Designing a minibinder for a Nif11 domain-containing protein

The starting design is a 66-residue minibinder that lays its third helix across a mostly helical surface of its target, a Nif11 domain-containing protein.

Target: MDRQALDEALADRYDADERSRRIVSRQAQDLADSCRIARDLGYPLSVEDVLANLDDAPEGHTLVERWNWWLGALDLSHGGYERFRVRPDVAGLDQSE

Starting design: HRRNRIRFAINLIISFLDLVREYGLDKVLKALFEDDDDDSEESREFRDRLSALLHAIKILIKSLNQ

Folding the sequences together gives this model.
Amino acid sequence: MDRQALDEALADRYDADERSRRIVSRQAQDLADSCRIARDLGYPLSVEDVLANLDDAPEGHTLVERWNWWLGALDLSHGGYERFRVRPDVAGLDQSE
Amino acid sequence: HRRNRIRFAINLIISFLDLVREYGLDKVLKALFEDDDDDSEESREFRDRLSALLHAIKILIKSLNQ
């Protein structure tokens, strides 16, 4: 999976700061490199797959919240995905709601 | 493979029943069929848990179809 392509796509799709995009893109690359999606779901993780899943998250979620939501769903369905979550305090989560 | 997926499916059903027990069936059904304009912290947490569960079910079903 191309980490730079994902970062550019996230910038186009979400109103997220550079730090959040870099962290999520790094975690997505690590997830793809782990081959866990290929093992559990039967296909390699792509930029399109990441974007489709993040877009399914509840409205009003920040990029980091969408990422952690998706990893939560993966952990519910197959287990072993908690390690790929991003801590909100590390990402500088925006709480202006 | 299939036995592990059945076990995950059972765990998802149990998780759904826990949501119903905690919040009530009426609230779960309302969330599935109506627009949500309640921004309370409790309502947001409920929506996150329900949507994650539904998405996990979607993921599991996709894995069965490969």

Along that helix, binder Ser51, Ala52 and His55 gather around target Trp69, while binder Ala56 and Ile59 meet target Ala73 and nearby leucines. From the first helix, binder Phe8 rests on target Ser77 and His78, and binder Leu12 on target Leu76. Every structure and binding verdict here comes from computation rather than measurement. Each candidate is built on, and compared with, the best design so far.

1. What happens with S51E, which replaces a third-helix serine that touches and hydrogen-bonds to target Trp69? Prediction: The calculation disfavors it, and serine stays. No reliable bound arrangement emerges, perhaps because a longer, charged side chain fits poorly against the tryptophan.

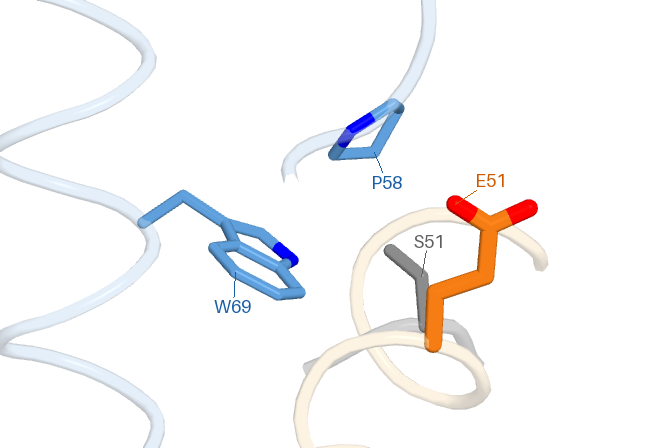
S51E near target Pro58 and Trp69, with the old side chain gray, the new one orange and target residues blue. Only one of the repeated predictions is pictured each time, with dashes for its possible hydrogen bonds; only those that persist from model to model count as bonds in the text.

2. Next door, binder Ala52 also touches target Trp69. What does A52R do? Prediction: It is favored by the calculation and carried forward. Arginine keeps that contact and extends over target Gly72, Ala73 and Leu76. Its long, flexible stem probably covers surface that alanine cannot reach, while its polar tip can stay in water.

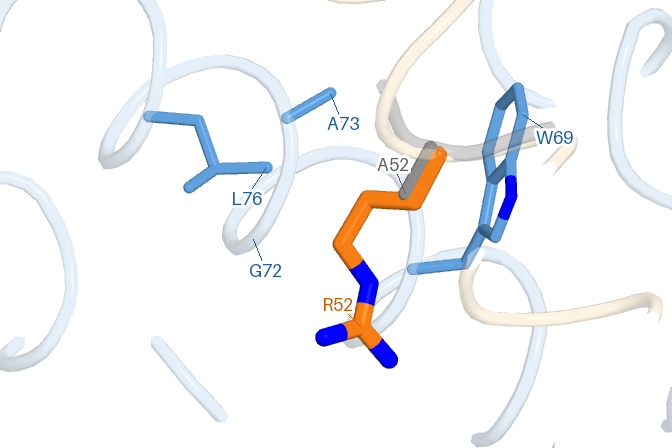
A52R beside target Trp69, Gly72, Ala73 and Leu76.

3. Earlier in the third helix, binder Arg44 forms a salt bridge with target Glu65 and a hydrogen bond to the backbone of target Gly60. How does R44V fare? Prediction: It is expected to destabilize the complex and is dropped. Valine makes no lasting target contact, so the lost polar links may be the cost. Farther away, target Leu41 gains a contact with binder Ser63 but loses its backbone hydrogen bond to binder Gln66.

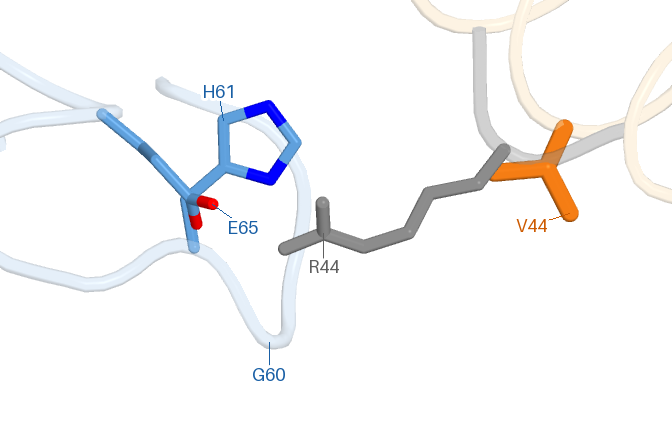
R44V with target Gly60, His61 and Glu65.

4. Can R44N, a polar substitution, stand in for that arginine's links to target Gly60 and Glu65? Prediction: This candidate is also disfavored, so arginine remains. Binder Ser63 again meets target Leu41, but asparagine finds no steady partner, probably because it is too short.

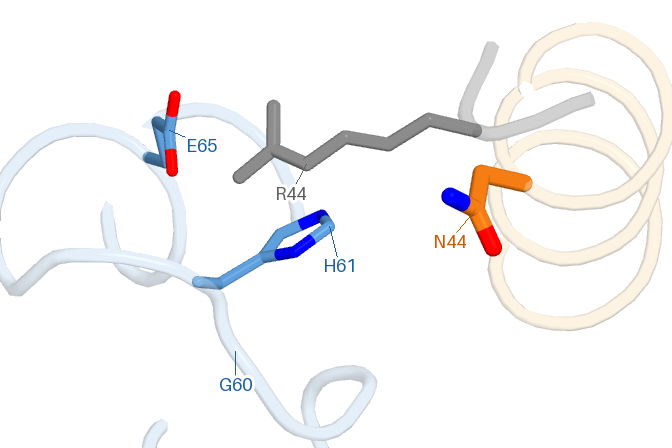
R44N with target Gly60, His61 and Glu65.

5. Binder His55 hydrogen-bonds to target Asn53 and nestles against target Asp56, Trp69 and Ala73. What follows from H55V? Prediction: The calculation strongly disfavors it, and histidine is retained. The binder can no longer be placed with confidence. Valine is smaller and its side chain cannot hydrogen-bond, which plausibly leaves this central site unsatisfied.

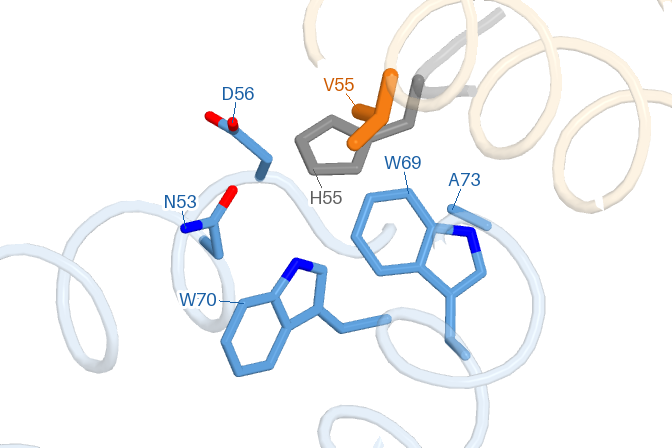
H55V among target Asn53, Asp56, Trp69, Trp70 and Ala73.

6. In the binder's terminal loop, Gln66 touches target Leu41 and hydrogen-bonds to its backbone. What does Q66M change? Prediction: Computed stability is about the same, and glutamine stays. Methionine gives up the hydrogen bond and lies against target Leu41 and Gly42, apparently an even trade.

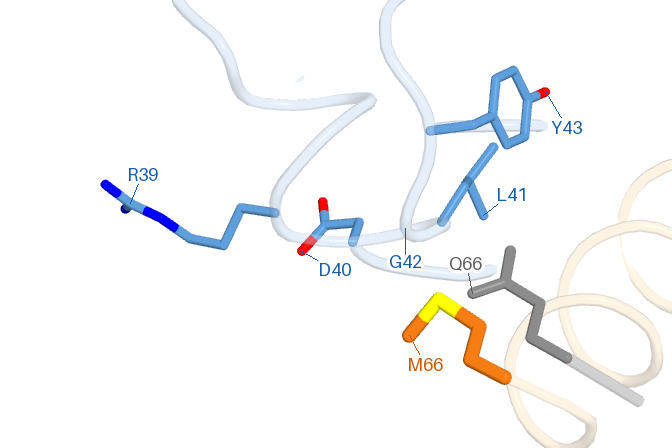
Q66M alongside target Arg39 through Tyr43.

7. Binder Arg47, on the third helix, only grazes target Pro58. What if R47E reverses its charge? Prediction: The calculation is essentially indifferent, and the substitution is not kept. Glutamate grazes the same proline, suggesting that this position is too peripheral to matter much. Binder Gln66 loses its hydrogen bond to target Leu41 at no evident cost.

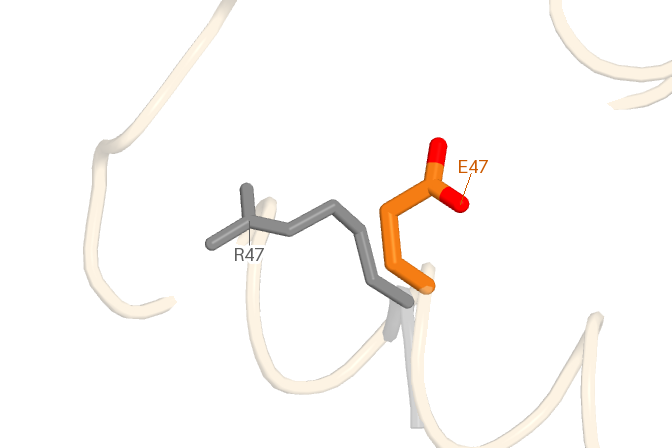
R47E, with no target residue near enough to draw.

8. Binder Arg52 spans target Trp69, Gly72, Ala73 and Leu76. How does R52S compare? Prediction: Serine is predicted to destabilize the complex and is set aside. It merely brushes Trp69, Ala73 and Leu76, so insufficient reach is the likely cause. The hydrogen bond from binder Gln66 to target Leu41 also disappears.

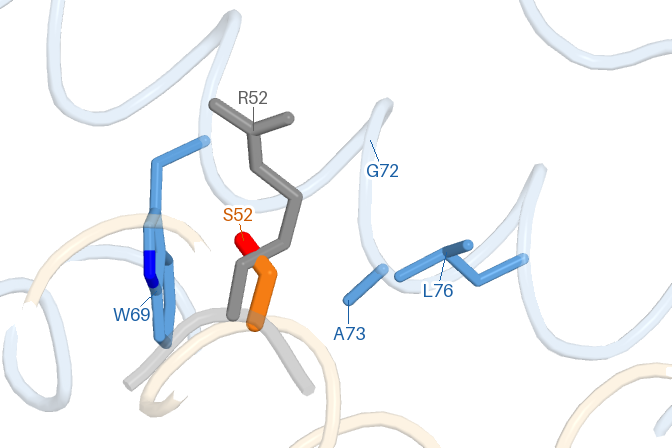
R52S beside target Trp69, Gly72, Ala73 and Leu76.

9. Binder Leu12 touches target Leu76, binder His55 bonds to target Asn53 beside Trp69, and binder Ile59 contacts target Leu41, Ala73, Leu74 and Ser77. What comes of L12N/H55S/I59Y? Prediction: The combination is heavily disfavored and discarded, with no trustworthy pose. Lost nonpolar contact, a missing ring or crowding by tyrosine could each contribute, but their effects cannot be separated.

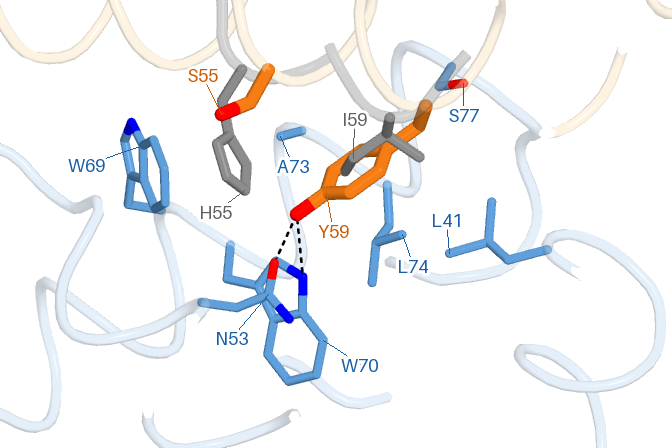
I59Y and H55S among target Leu41, Asn53, Trp69, Ala73, Leu74 and Ser77.

10. What if R52F puts an aromatic ring where arginine lies across target Trp69, Gly72, Ala73 and Leu76? Prediction: A large destabilization is predicted, so arginine stays. There is no dependable pose to inspect, but a broad, rigid ring may be unable to settle against the target helix as a flexible chain can.

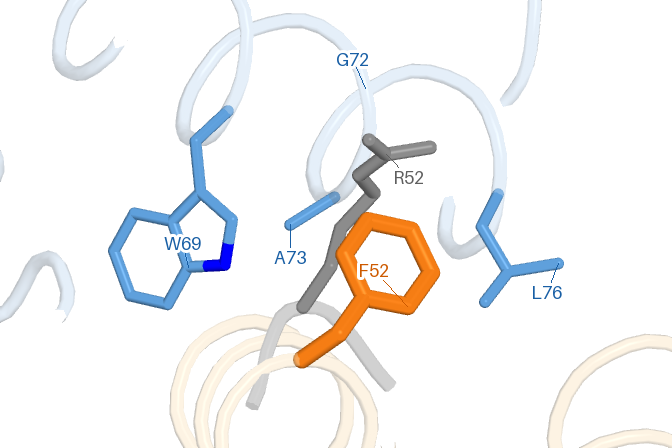
R52F beside target Trp69, Gly72, Ala73 and Leu76.

11. How does that same patch respond to R52Q, which exchanges arginine's charged tip for a neutral amide? Prediction: The two come out about level in the calculation, and arginine is retained. Glutamine covers the same residues and hydrogen-bonds to the backbone of target Trp69. Positive charge therefore seems dispensable here.

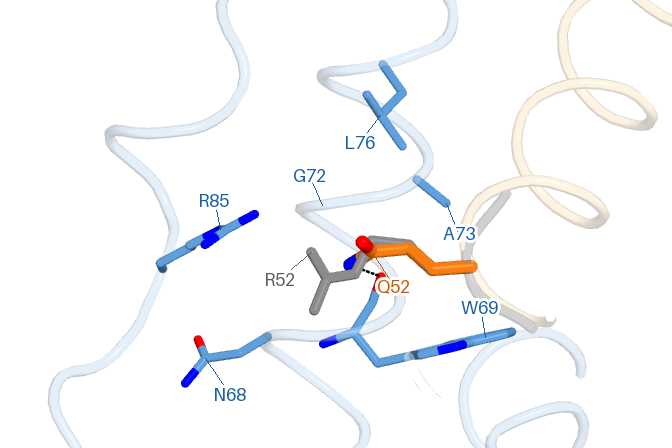
R52Q with target Asn68, Trp69, Gly72, Ala73, Leu76 and Arg85.

12. H55W enlarges the binder ring that bonds to target Asn53 and touches Asp56, Trp69 and Ala73. What is the result? Prediction: It is disfavored by the calculation and not adopted. Tryptophan preserves those contacts and adds target Trp70 and Leu74, while binder Asp48 and Arg52 gain interactions with target Trp69. However, binder Arg52, Ala56 and Ile59 lose their packing against target Leu76, Ala73 and Leu41, respectively. The larger ring seems to fit at its neighbors' expense.

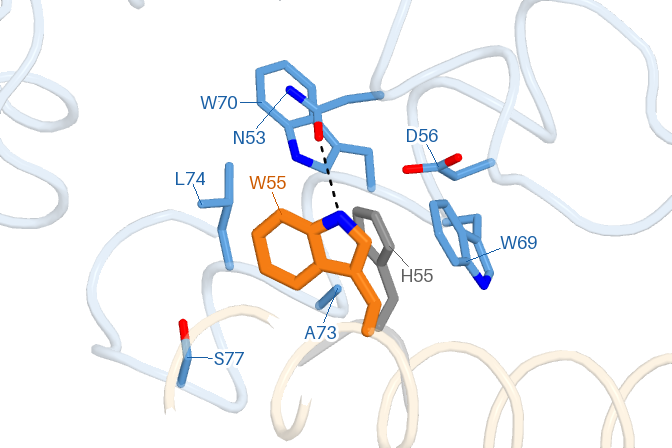
H55W among target Asn53, Asp56, Trp69, Trp70, Ala73, Leu74 and Ser77.

13. What does Q66F do at the binder's end, where glutamine touches target Leu41 and bonds to its backbone? Prediction: Modelled stability hardly moves, and glutamine remains. Phenylalanine rests on target Asp40, Leu41 and Gly42, but contacts from a potentially mobile chain end may count for little.

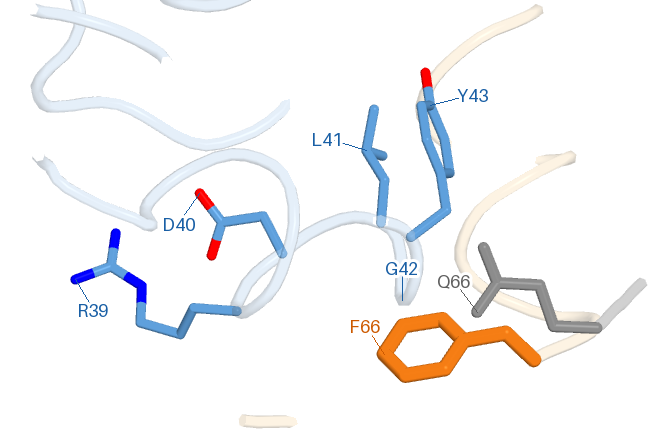
Q66F alongside target Arg39 through Tyr43.

14. With R52L, a branched hydrocarbon replaces the arginine covering target Trp69, Gly72, Ala73 and Leu76. How does it fare? Prediction: The calculation disfavors leucine, so it is dropped. It touches the same residues, yet binder Asp48 loses its hydrogen bond to target His61, and binder Ser51 its packing against target Trp69. The branched shape may shift the helix enough to disturb these neighbors.

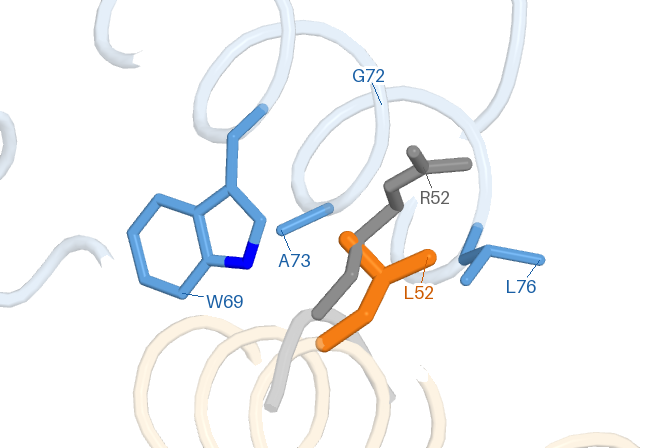
R52L beside target Trp69, Gly72, Ala73 and Leu76.

15. On the first helix, binder Asn4 has no consistent contact with the target. What happens with N4R? Prediction: It is predicted to stabilize the complex and joins A52R in the best design so far. Arginine reaches target Asp40 and forms a salt bridge, which presumably outweighs repulsion from nearby target Arg39.

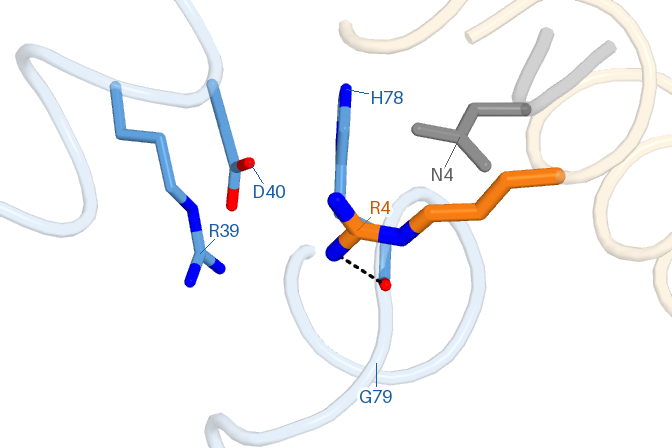
N4R near target Arg39, Asp40, His78 and Gly79.

16. On the third helix, binder Arg44 now only skims target Gly60 and His61. Binder Asp48 touches and hydrogen-bonds to target His61, and its backbone bonds to target Trp69. Binder Leu60 just brushes target Ser77 and His78. What does R44H/D48T/L60F do? Prediction: It is strongly favored by the calculation and kept. Binder His44 has no steady partner, while Thr48 keeps the contacts with target His61 but not the bond to Trp69. The backbones of binder Phe60 and Ala56 now hydrogen-bond to target Ser77, replacing Ala56's packing there. The helix may seat better, and Arg44, already without its salt bridge, may have had little left to lose. These modest changes do not fully explain so large a gain, and no single substitution can be credited.

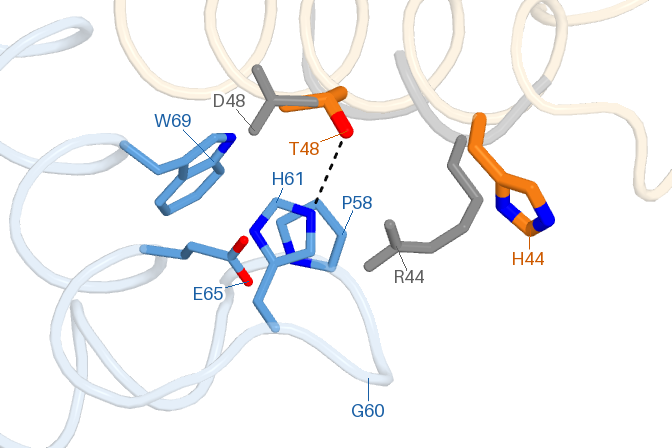
D48T and R44H with target Pro58, Gly60, His61, Glu65 and Trp69.

The best design overall carries N4R/R44H/D48T/A52R/L60F. The calculation strongly favors it over the start and models its interface with confidence.

Final design: HRRRRIRFAINLIISFLDLVREYGLDKVLKALFEDDDDDSEESHEFRTRLSRLLHAIKIFIKSLNQ

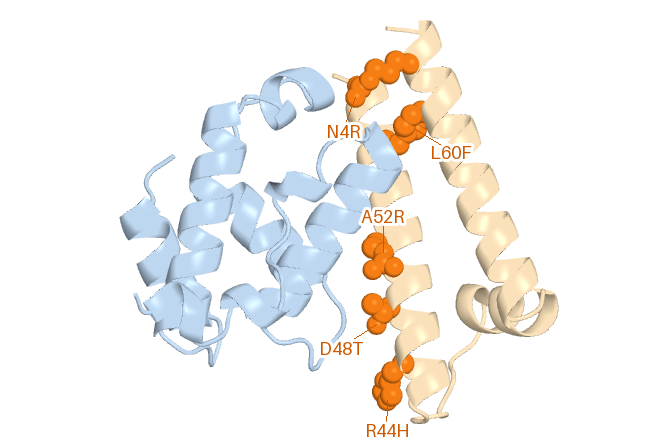
The final complex, with the target pale blue, the binder pale orange and side chains that differ from the start as orange spheres.

The predictions favor a binder helix fitted closely along the target stretch from Trp69 to Ser77. At its center, they prefer histidine at binder position 55, bonding to target Asn53, and a small serine at 51, bonding to target Trp69. Position 52 suits a long, flexible side chain with a polar tip, either arginine or glutamine. Binder Phe8, Leu12, Ala56 and Ile59 supply nonpolar contact, and binder Lys58 pairs with target Asp56, though none of these is tested alone.

Toward the edges, the predictions favor arginine at binder position 4, within reach of target Asp40, and His44, Thr48 and Phe60 as a set. They are indifferent to the substitutions tried at 47 and 66. They argue against glutamate at 51, against serine, leucine or especially phenylalanine at 52, against valine or tryptophan at 55, and against removing Arg44 while it holds a salt bridge. Throughout, a side chain's own contacts are best weighed together with what its neighbors gain or lose.